The target was large ribosomal subunit protein bL17.

Target sequence: MRHRIAHRKLNMPVSHRKALLKSLACSLFINKRIKTSLARAKEAQKIIERIITISKKDDTASRRLAFSYLQSKEAVKALYSEELNPVRERNGGYTRIVKIGPRKGDGAEMAVLELVF

Starting binder sequence: GDEGEDDEDYAEEVMEKLKKIGEAIGIDDADDLLKYFLKKAKESKGKKRKRYATKFRILYIIVNLYYDDPDDLDIDEKEIEEFLDEVEKQ

Modelled complex:
Amino acid sequence: MRHRIAHRKLNMPVSHRKALLKSLACSLFINKRIKTSLARAKEAQKIIERIITISKKDDTASRRLAFSYLQSKEAVKALYSEELNPVRERNGGYTRIVKIGPRKGDGAEMAVLELVF
Amino acid sequence: GDEGEDDEDYAEEVMEKLKKIGEAIGIDDADDLLKYFLKKAKESKGKKRKRYATKFRILYIIVNLYYDDPDDLDIDEKEIEEFLDEVEKQ
Repeated sequence: MRHRIAHRKLNMPVSHRKALLKSLACSLFINKRIKTSLARAKEAQKIIERIITISKKDDTASRRLAFSYLQSKEAVKALYSEELNPVRERNGGYTRIVKIGPRKGDGAEMAVLELVF
Repeated sequence: GDEGEDDEDYAEEVMEKLKKIGEAIGIDDADDLLKYFLKKAKESKGKKRKRYATKFRILYIIVNLYYDDPDDLDIDEKEIEEFLDEVEKQ
């Protein structure tokens, strides 16, 4: 019996991730906290925590893959800095989202996404 | 500052290399290729073991960063961590 249809083909997915999510991740690693919509914070949180998990083992391959995703030397430097050691040493729960209410203008629900030290 | 001048394409470049390996052995699925690399690393010693473990780790990172639903991978996460730690102690 052959395997069913391949689950994950050996191709880079057509969409790497939205440019916005990469920008939010870079800002978080550099600034330690960011303000954005609740929906964007939740979406960014998923990928940010995966990146933090990968950074726990510091080697050339992990740094190059993190850079390939983030496309920012400053963000990668911040990610692997000693300042972020307390974050990386946690067993999950590397970030938190704090709701701060609707924004003026369009009323979007806003939040702060921040690293947990 | 390394001479990795176009590292923004690194994930795509390494994935093309991994795809060629898969094609040579008849594997076109990332989950199956992950299992293959893990098996080959467990069967190997010395530098060959480390090379397969490195290929496994690279593909594992790519699946976690670029693919949807990485959490449904059919490999025990704890087994992965124990094996990779063992290889690094070599």

All structures and binding effects described here were predicted computationally, and none should be taken as an experimental finding.

## Mutant 1: I61V

According to the prediction, the I61V mutant bound the target worse than its parent sequence, the starting design. Ile61, in the binder's third helix, had packed against target residues Ile54, Ser62 and Leu65. Valine, shorter by one carbon, still reached Ile54 and Leu65 but lost Ser62, suggesting that it filled this largely nonpolar patch less completely. Ile61 was retained.

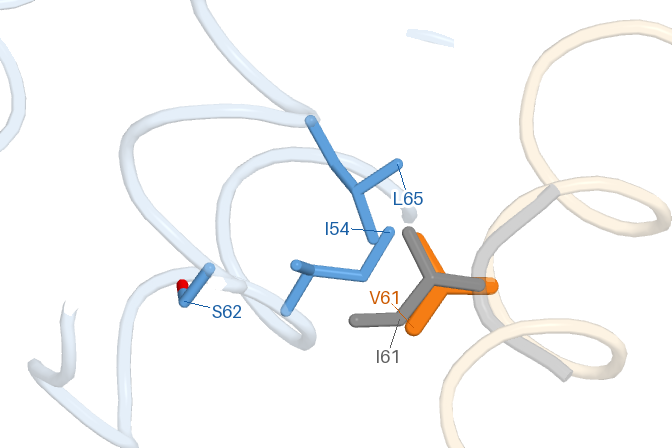
The I61V site with target Ile54, Ser62 and Leu65, showing the old side chain in gray, the new one in orange and target residues in blue. Each close-up shows one of several predicted models, with close polar atoms joined by dashes; only those that persist from model to model count as bonds in the text.

## Mutant 2: E88R

For the binder in complex with the target, E88R was predicted to be a roughly affinity-neutral change. Glu88, in the binder's fourth helix, had only grazed target Lys57, and arginine found no lasting partner. The salt bridge from binder Asp85 to Lys57 was also lost, apparently at little net cost. The mutation was not carried forward.

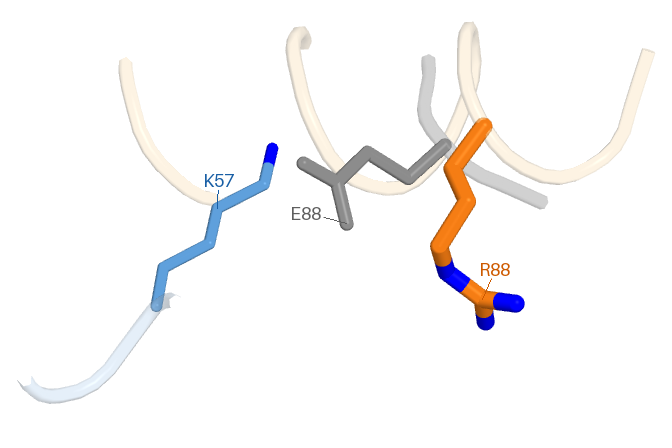
The E88R site with target Lys57.

## Mutant 3: D6Y and Y66F

With D6Y and Y66F, the design ranked above the parent sequence in predicted binding. Binder Asp6, in the N-terminal loop, had made no stable contact, whereas tyrosine lay against target Arg63, Phe67, Lys73 and Val76. An aromatic ring suits such a surface because it can cover both nonpolar residues and the aliphatic stems of basic ones.

In the third helix, binder Tyr66 had contacted target Met12, Pro13 and Tyr69 and hydrogen-bonded to the Tyr69 backbone. Phenylalanine gave up that bond, packed against Met12, Ser68 and Tyr69, and bonded through its own backbone to target Arg17. A backbone hydrogen bond from binder Glu8 to target Ser68 also disappeared. The new Tyr6 packing was a plausible source of the gain, but neither mutation was tested alone. Both entered the parent sequence.

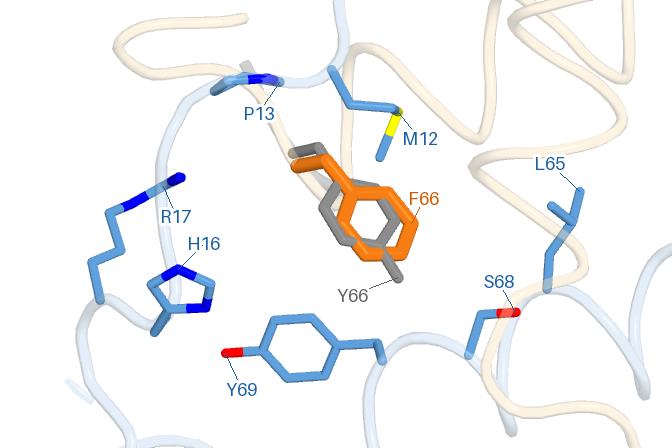
The Y66F site with nearby target residues, including Met12, Pro13, Arg17, Ser68 and Tyr69.

## Mutant 4: V63E

When the binder was modified by V63E, its predicted affinity fell sharply. Val63, in the binder's third helix, had made only marginal contact with target Arg8. The mutant could not be placed reliably on the target, so no new contacts were available to explain the loss. One possibility was that a charge at this nonpolar position disturbed the binder's own packing. Val63 was kept.

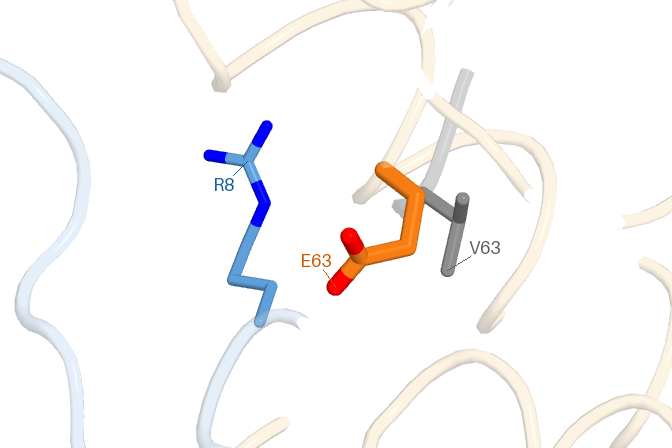
The V63E site with target Arg8.

## Mutant 5: Y67V

The computed affinity conferred by Y67V trailed that of the parent sequence by a wide margin. Binder Tyr67, in the loop after the third helix, had rested against target Arg8 and Pro13 and hydrogen-bonded to the backbone of Lys9 and Asn11. Valine kept Arg8 but lost the rest, instead contacting target Met12 and forming a backbone hydrogen bond to Arg17.

The surrounding interface also shifted. Binder Glu12, Met15 and Phe66 all lost target Met12, while Glu12 and Phe66 picked up target Val14 and binder Val63 settled against Arg8. The small, branched side chain seemed unable to hold this target loop in its earlier arrangement, and the mutation was discarded.

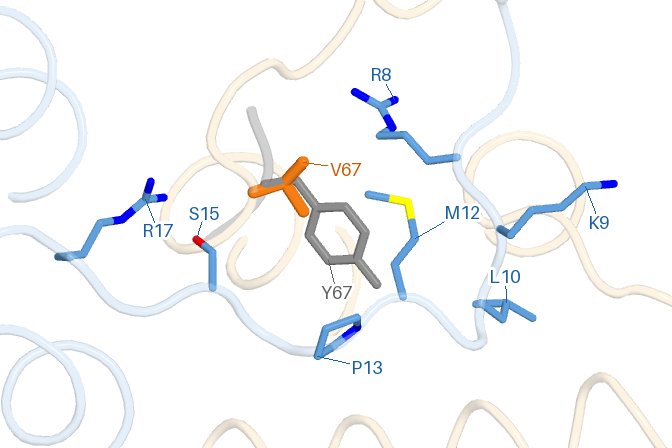
The Y67V site with nearby target residues, including Arg8, Met12, Pro13 and Arg17.

## Mutant 6: D29E

The D29E mutant gave a large loss in predicted affinity. Binder Asp29, in the loop before the second helix, had lain against target His7 and formed a hydrogen bond with it. With glutamate, no dependable model of the complex emerged. Because the charge was unchanged, the result suggested that the shorter reach or backbone preferences of aspartate mattered in this loop. The parent sequence stayed as it was.

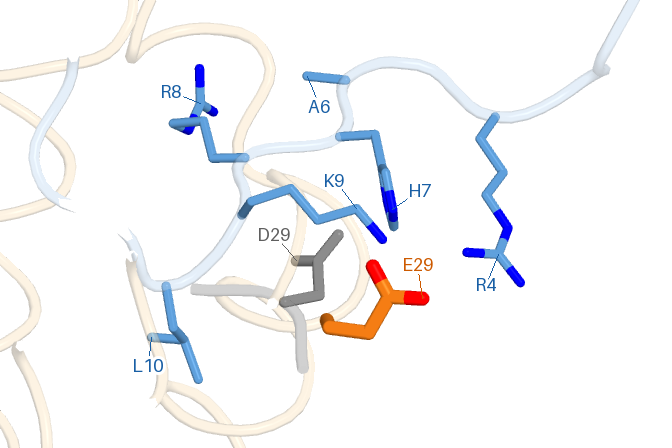
The D29E mutant laid onto the earlier design's pose, with target residues including Ala6, His7 and Arg8.

## Mutant 7: I62L

According to the prediction, the I62L mutant bound less well than the parent sequence. Ile62, in the binder's third helix, had touched both Met12 in the target's loop and Leu65 on its helical surface. Leucine kept only Leu65, and new contacts from binder Met15 and Lys19 to target Asn11 evidently did not compensate. Since the two side chains are isomers, the difference probably lay in the position of the branch. Ile62 was retained.

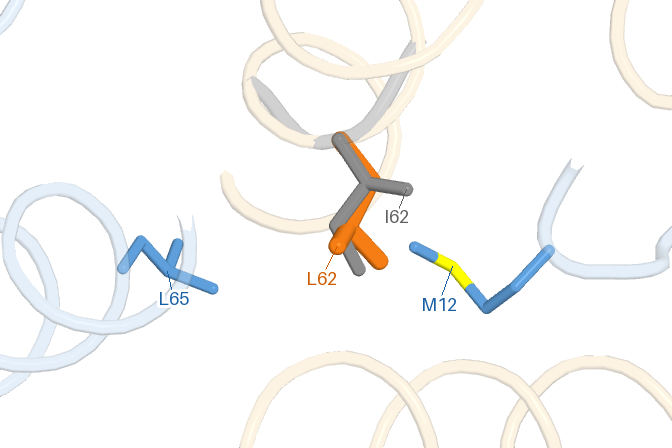
The I62L site with target Met12 and Leu65.

## Mutant 8: E3K and Y67E

Together, E3K and Y67E were an affinity-reducing change in the modelled complex. Binder Glu3, in the N-terminal loop, had brushed target Lys73, and lysine made no persistent contact. Glutamate at binder position 67 stayed against target Arg8 and formed a backbone hydrogen bond to Lys18, but lost Pro13 and the bonds to the Lys9 and Asn11 backbone. Elsewhere, binder Tyr6 lost target Val76, and binder Asp72 lost its salt bridge to Arg8.

Removal of the aromatic ring was a likely contributor, as with Y67V, although the two mutations were not separated. Neither was kept.

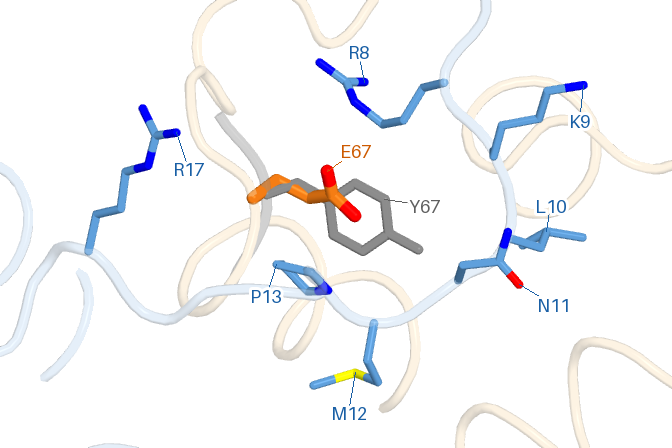
The Y67E site with nearby target residues, including Arg8, Lys9, Asn11 and Pro13.

## Mutant 9: Y10G and A30G

With Y10G and A30G, the design ranked far below the parent sequence in predicted binding. Tyr10, in the binder's first helix, had covered target Arg64 and Leu65. Ala30, in its second helix, had sat against target Arg8, with a hydrogen bond joining their backbones. The position of the mutant on the target was too uncertain to assign contacts. Glycine removes side-chain packing and tends to destabilize helices, so either mutation could have been responsible. Both were discarded.

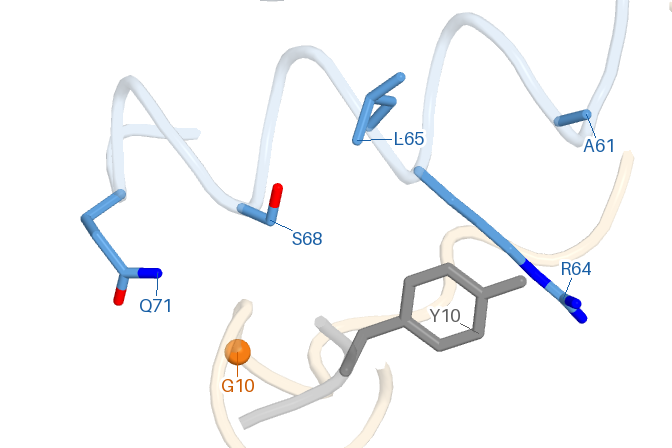
The Y10G site with nearby target residues, including Arg64, Leu65 and Ser68.

## Mutant 10: Y67F

When the binder was modified by Y67F, its predicted affinity held about steady. Phenylalanine preserved the packing against target Arg8 and Pro13 but, lacking the hydroxyl, made no hydrogen bonds to the Lys9 and Asn11 backbone. Set beside the valine and glutamate mutants, this implied that the ring mattered more than those bonds. With no gain predicted, Tyr67 remained in the parent sequence.

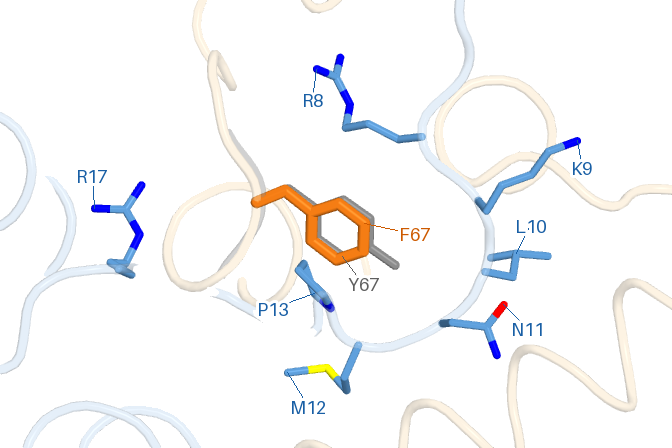
The Y67F site with nearby target residues, including Arg8, Lys9, Asn11 and Pro13.

## Mutant 11: G4D

The predicted affinity conferred by G4D exceeded that of the parent sequence. Neither glycine nor aspartate at this position in the binder's N-terminal loop engaged the target consistently, and binder Tyr6 lost its contact with target Lys73. The contacts therefore did not explain the gain. Aspartate may have restrained the loop or added long-range attraction to the basic target. G4D was carried forward.

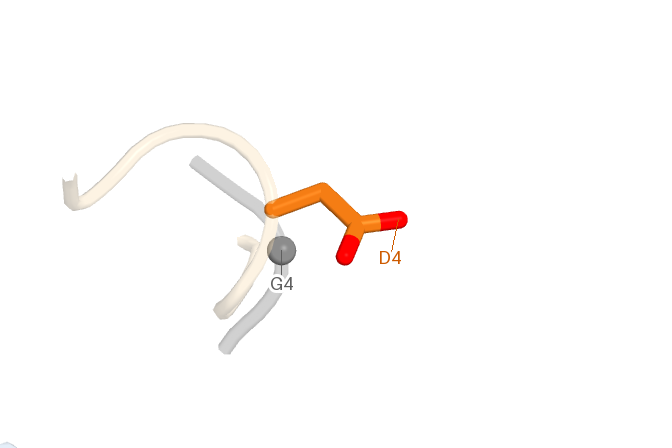
The G4D site, with no target residue close enough to be drawn.

## Mutant 12: Y67R

The Y67R mutant showed a steep loss in computed affinity. Arginine still lay against target Arg8, which brought like charges together, and it lost tyrosine's contacts with Pro13, Lys9 and Asn11. Its backbone formed a hydrogen bond to target Arg50, while binder Lys19 bonded to Asn11 and the backbone of binder Asp28 paired with that of target Leu10. These additions apparently could not offset the missing ring, whose loss was probably compounded by repulsion. Tyr67 was again retained.

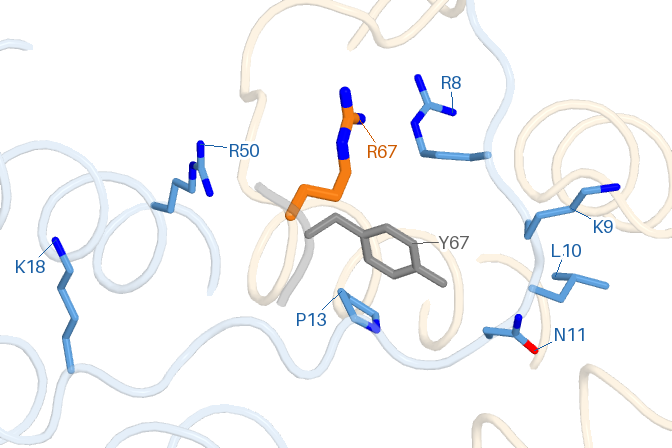
The Y67R site with nearby target residues, including Arg8, Pro13 and Arg50.

## Mutant 13: L84T

According to the prediction, the L84T mutant bound the target better than the parent sequence. Leu84, in the binder's fourth helix, had scarcely reached target Lys57, whereas threonine packed against it. In the third helix, binder Arg57 gained a hydrogen bond to the backbone of target Ile54 and packing against Asp59, and binder Ile61 gained contact with target Ser62. The smaller, more polar residue may have let this part of the binder seat more closely. L84T joined the parent sequence.

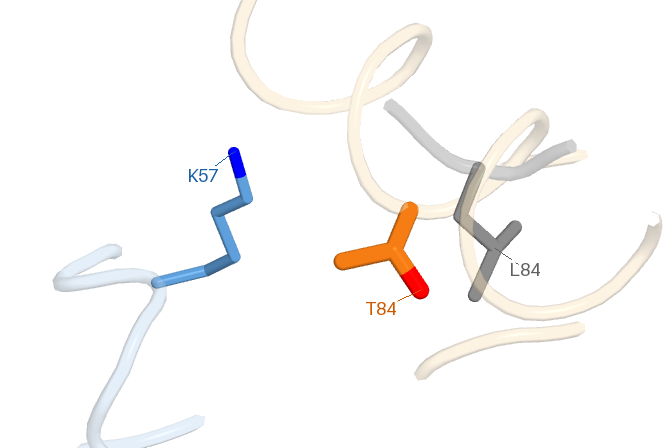
The L84T site with target Lys57.

## Mutant 14: E8P and N64M

In the modelled complex, E8P with N64M amounted to an essentially affinity-neutral change. Proline in the binder's N-terminal loop leaned on target Phe67, as Glu8 had done. Binder Asn64, in the third helix, had skimmed target Ile47, Arg50 and Ile54, and methionine made fuller contact with Arg50. Binder Tyr6 meanwhile exchanged target Arg63 for Lys73. These rearrangements appeared to bring no net benefit, and neither mutation was adopted.

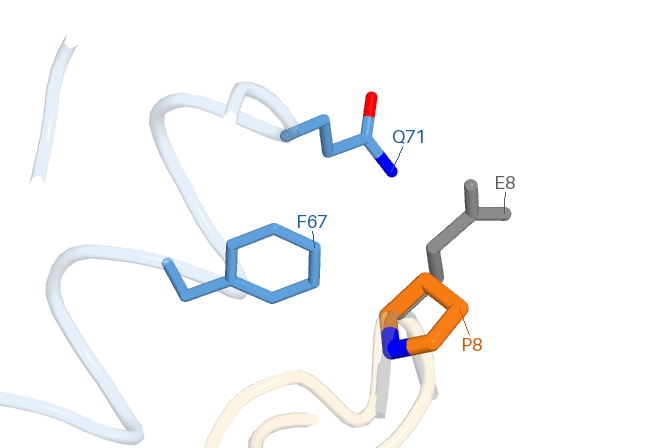
The E8P site with target Phe67 and Gln71.

## Mutant 15: I58K and N64M

With I58K and N64M, the design was expected to bind far less well than the parent sequence. Ile58, in the binder's third helix, had packed against target Ala61, whereas lysine held no stable contact. Methionine, replacing the lightly engaged binder Asn64, only grazed target Ile47. Because N64M had been tolerated alongside E8P, the charge at position 58 was the likelier cause, although this mutant alone could not establish that. The pair was discarded.

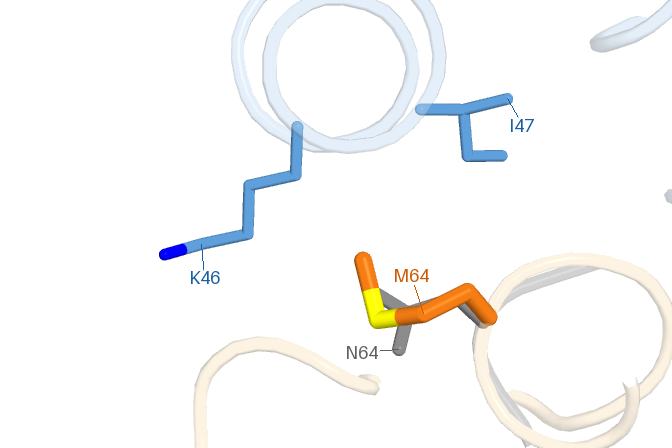
The N64M site with target Lys46 and Ile47, showing the old binder laid onto the new pose.

## Mutant 16: I58K

When the binder was modified by I58K alone, its predicted affinity fell steeply. The mutant had no well-defined placement on the target, and this single mutation was thus sufficient for a large loss. The methyl group of target Ala61 had given binder Ile58 a nonpolar partner but could offer nothing to a charged amine. Lysine probably fitted poorly there, and may also have disturbed the binder's fold. Ile58 was kept.

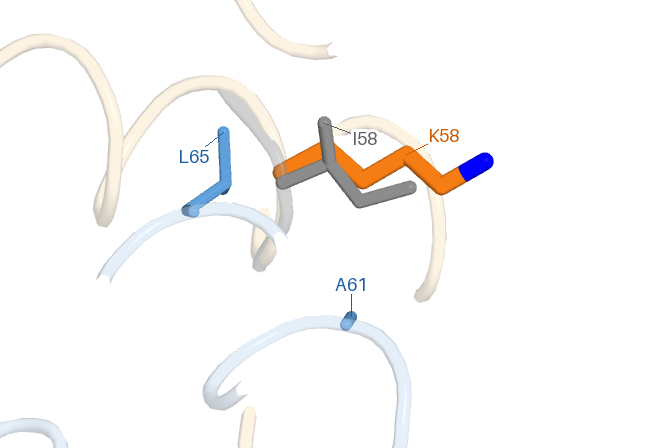
The I58K site with target Ala61 and Leu65.

## Mutant 17: N64M

The computed affinity conferred by N64M alone roughly equalled that of the parent sequence. Methionine packed against target Arg50, replacing the glancing contacts of asparagine with Ile47, Arg50 and Ile54. That packing seemed to add little, and the result supported I58K as the source of the loss when the two were combined. N64M was not carried forward.

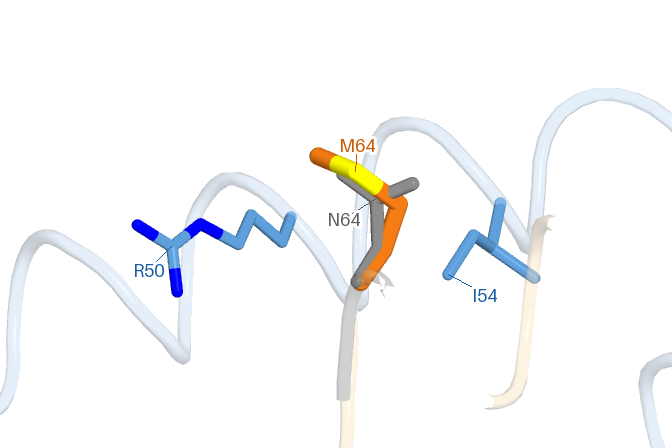
The N64M site with target Arg50 and Ile54.

## Mutant 18: E3D

The E3D mutant gave approximate parity with the parent sequence in predicted affinity. Glutamate and aspartate at this position in the binder's N-terminal loop both made only faint contact with target Lys73. Shortening a peripheral side chain while preserving its charge presumably changed little, and Glu3 was retained.

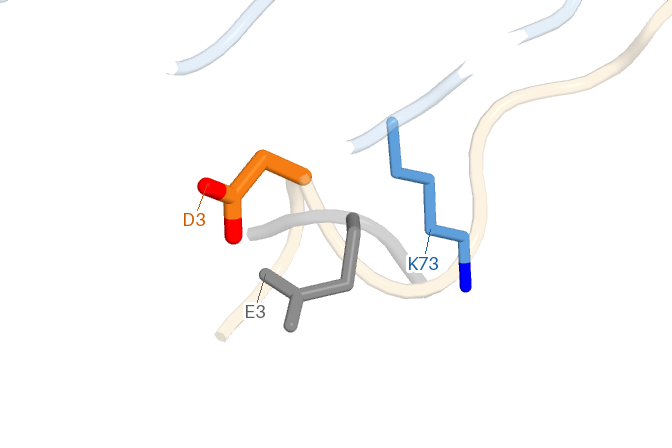
The E3D site with target Lys73.

## Final design

The best design was mutant 13, which carried G4D, D6Y, Y66F and L84T. It ranked far above the starting design in predicted binding, and its interface was modelled with confidence.

Final binder sequence: GDEDEYDEDYAEEVMEKLKKIGEAIGIDDADDLLKYFLKKAKESKGKKRKRYATKFRILYIIVNLFYDDPDDLDIDEKEIEEFTDEVEKQ

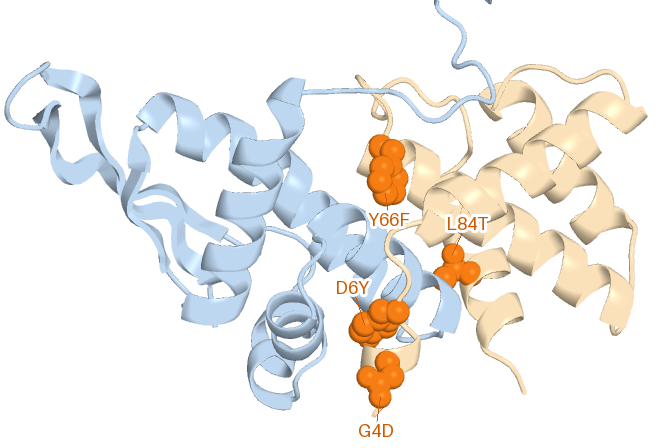
The whole final complex, with the target in pale blue, the binder in pale orange and side chains that differ from the start as orange spheres.

## What the predictions favored

The predictions favored a closely fitted nonpolar face on the binder's third helix. Binder Ile58, Ile61, Ile62, Leu65 and Phe66 covered a target surface that included Met12, Ile51, Ile54, Ala61, Leu65 and Tyr69. Isoleucine was preferred to lysine at position 58, and even to valine at 61 and leucine at 62.

Along the target's N-terminal loop, the preferred binder had an aromatic ring at position 67, either tyrosine or phenylalanine, against target Arg8 and Pro13, and aspartate at position 29 beside target His7. Tyrosine at binder position 6, introduced together with Phe66, extended the interface to target Arg63, Phe67 and Val76. Threonine was favored over leucine at position 84, next to target Lys57.

Acidic binder residues complemented the basic target, with salt bridges from Asp28 to Lys9, Asp31 and Asp72 to Arg8, Asp71 to Arg50, and Asp85 to Lys57. Binder Arg57 paired with target Asp59, and aspartate was favored at position 4 despite having no stable contact. Negative charge was not helpful everywhere, however, and the mutations tried at positions 3, 8, 64 and 88 offered no predicted gain. The changes most strongly disfavored were glutamate at 29 or 63, lysine at 58, valine or arginine at 67, and paired glycines at helical positions 10 and 30.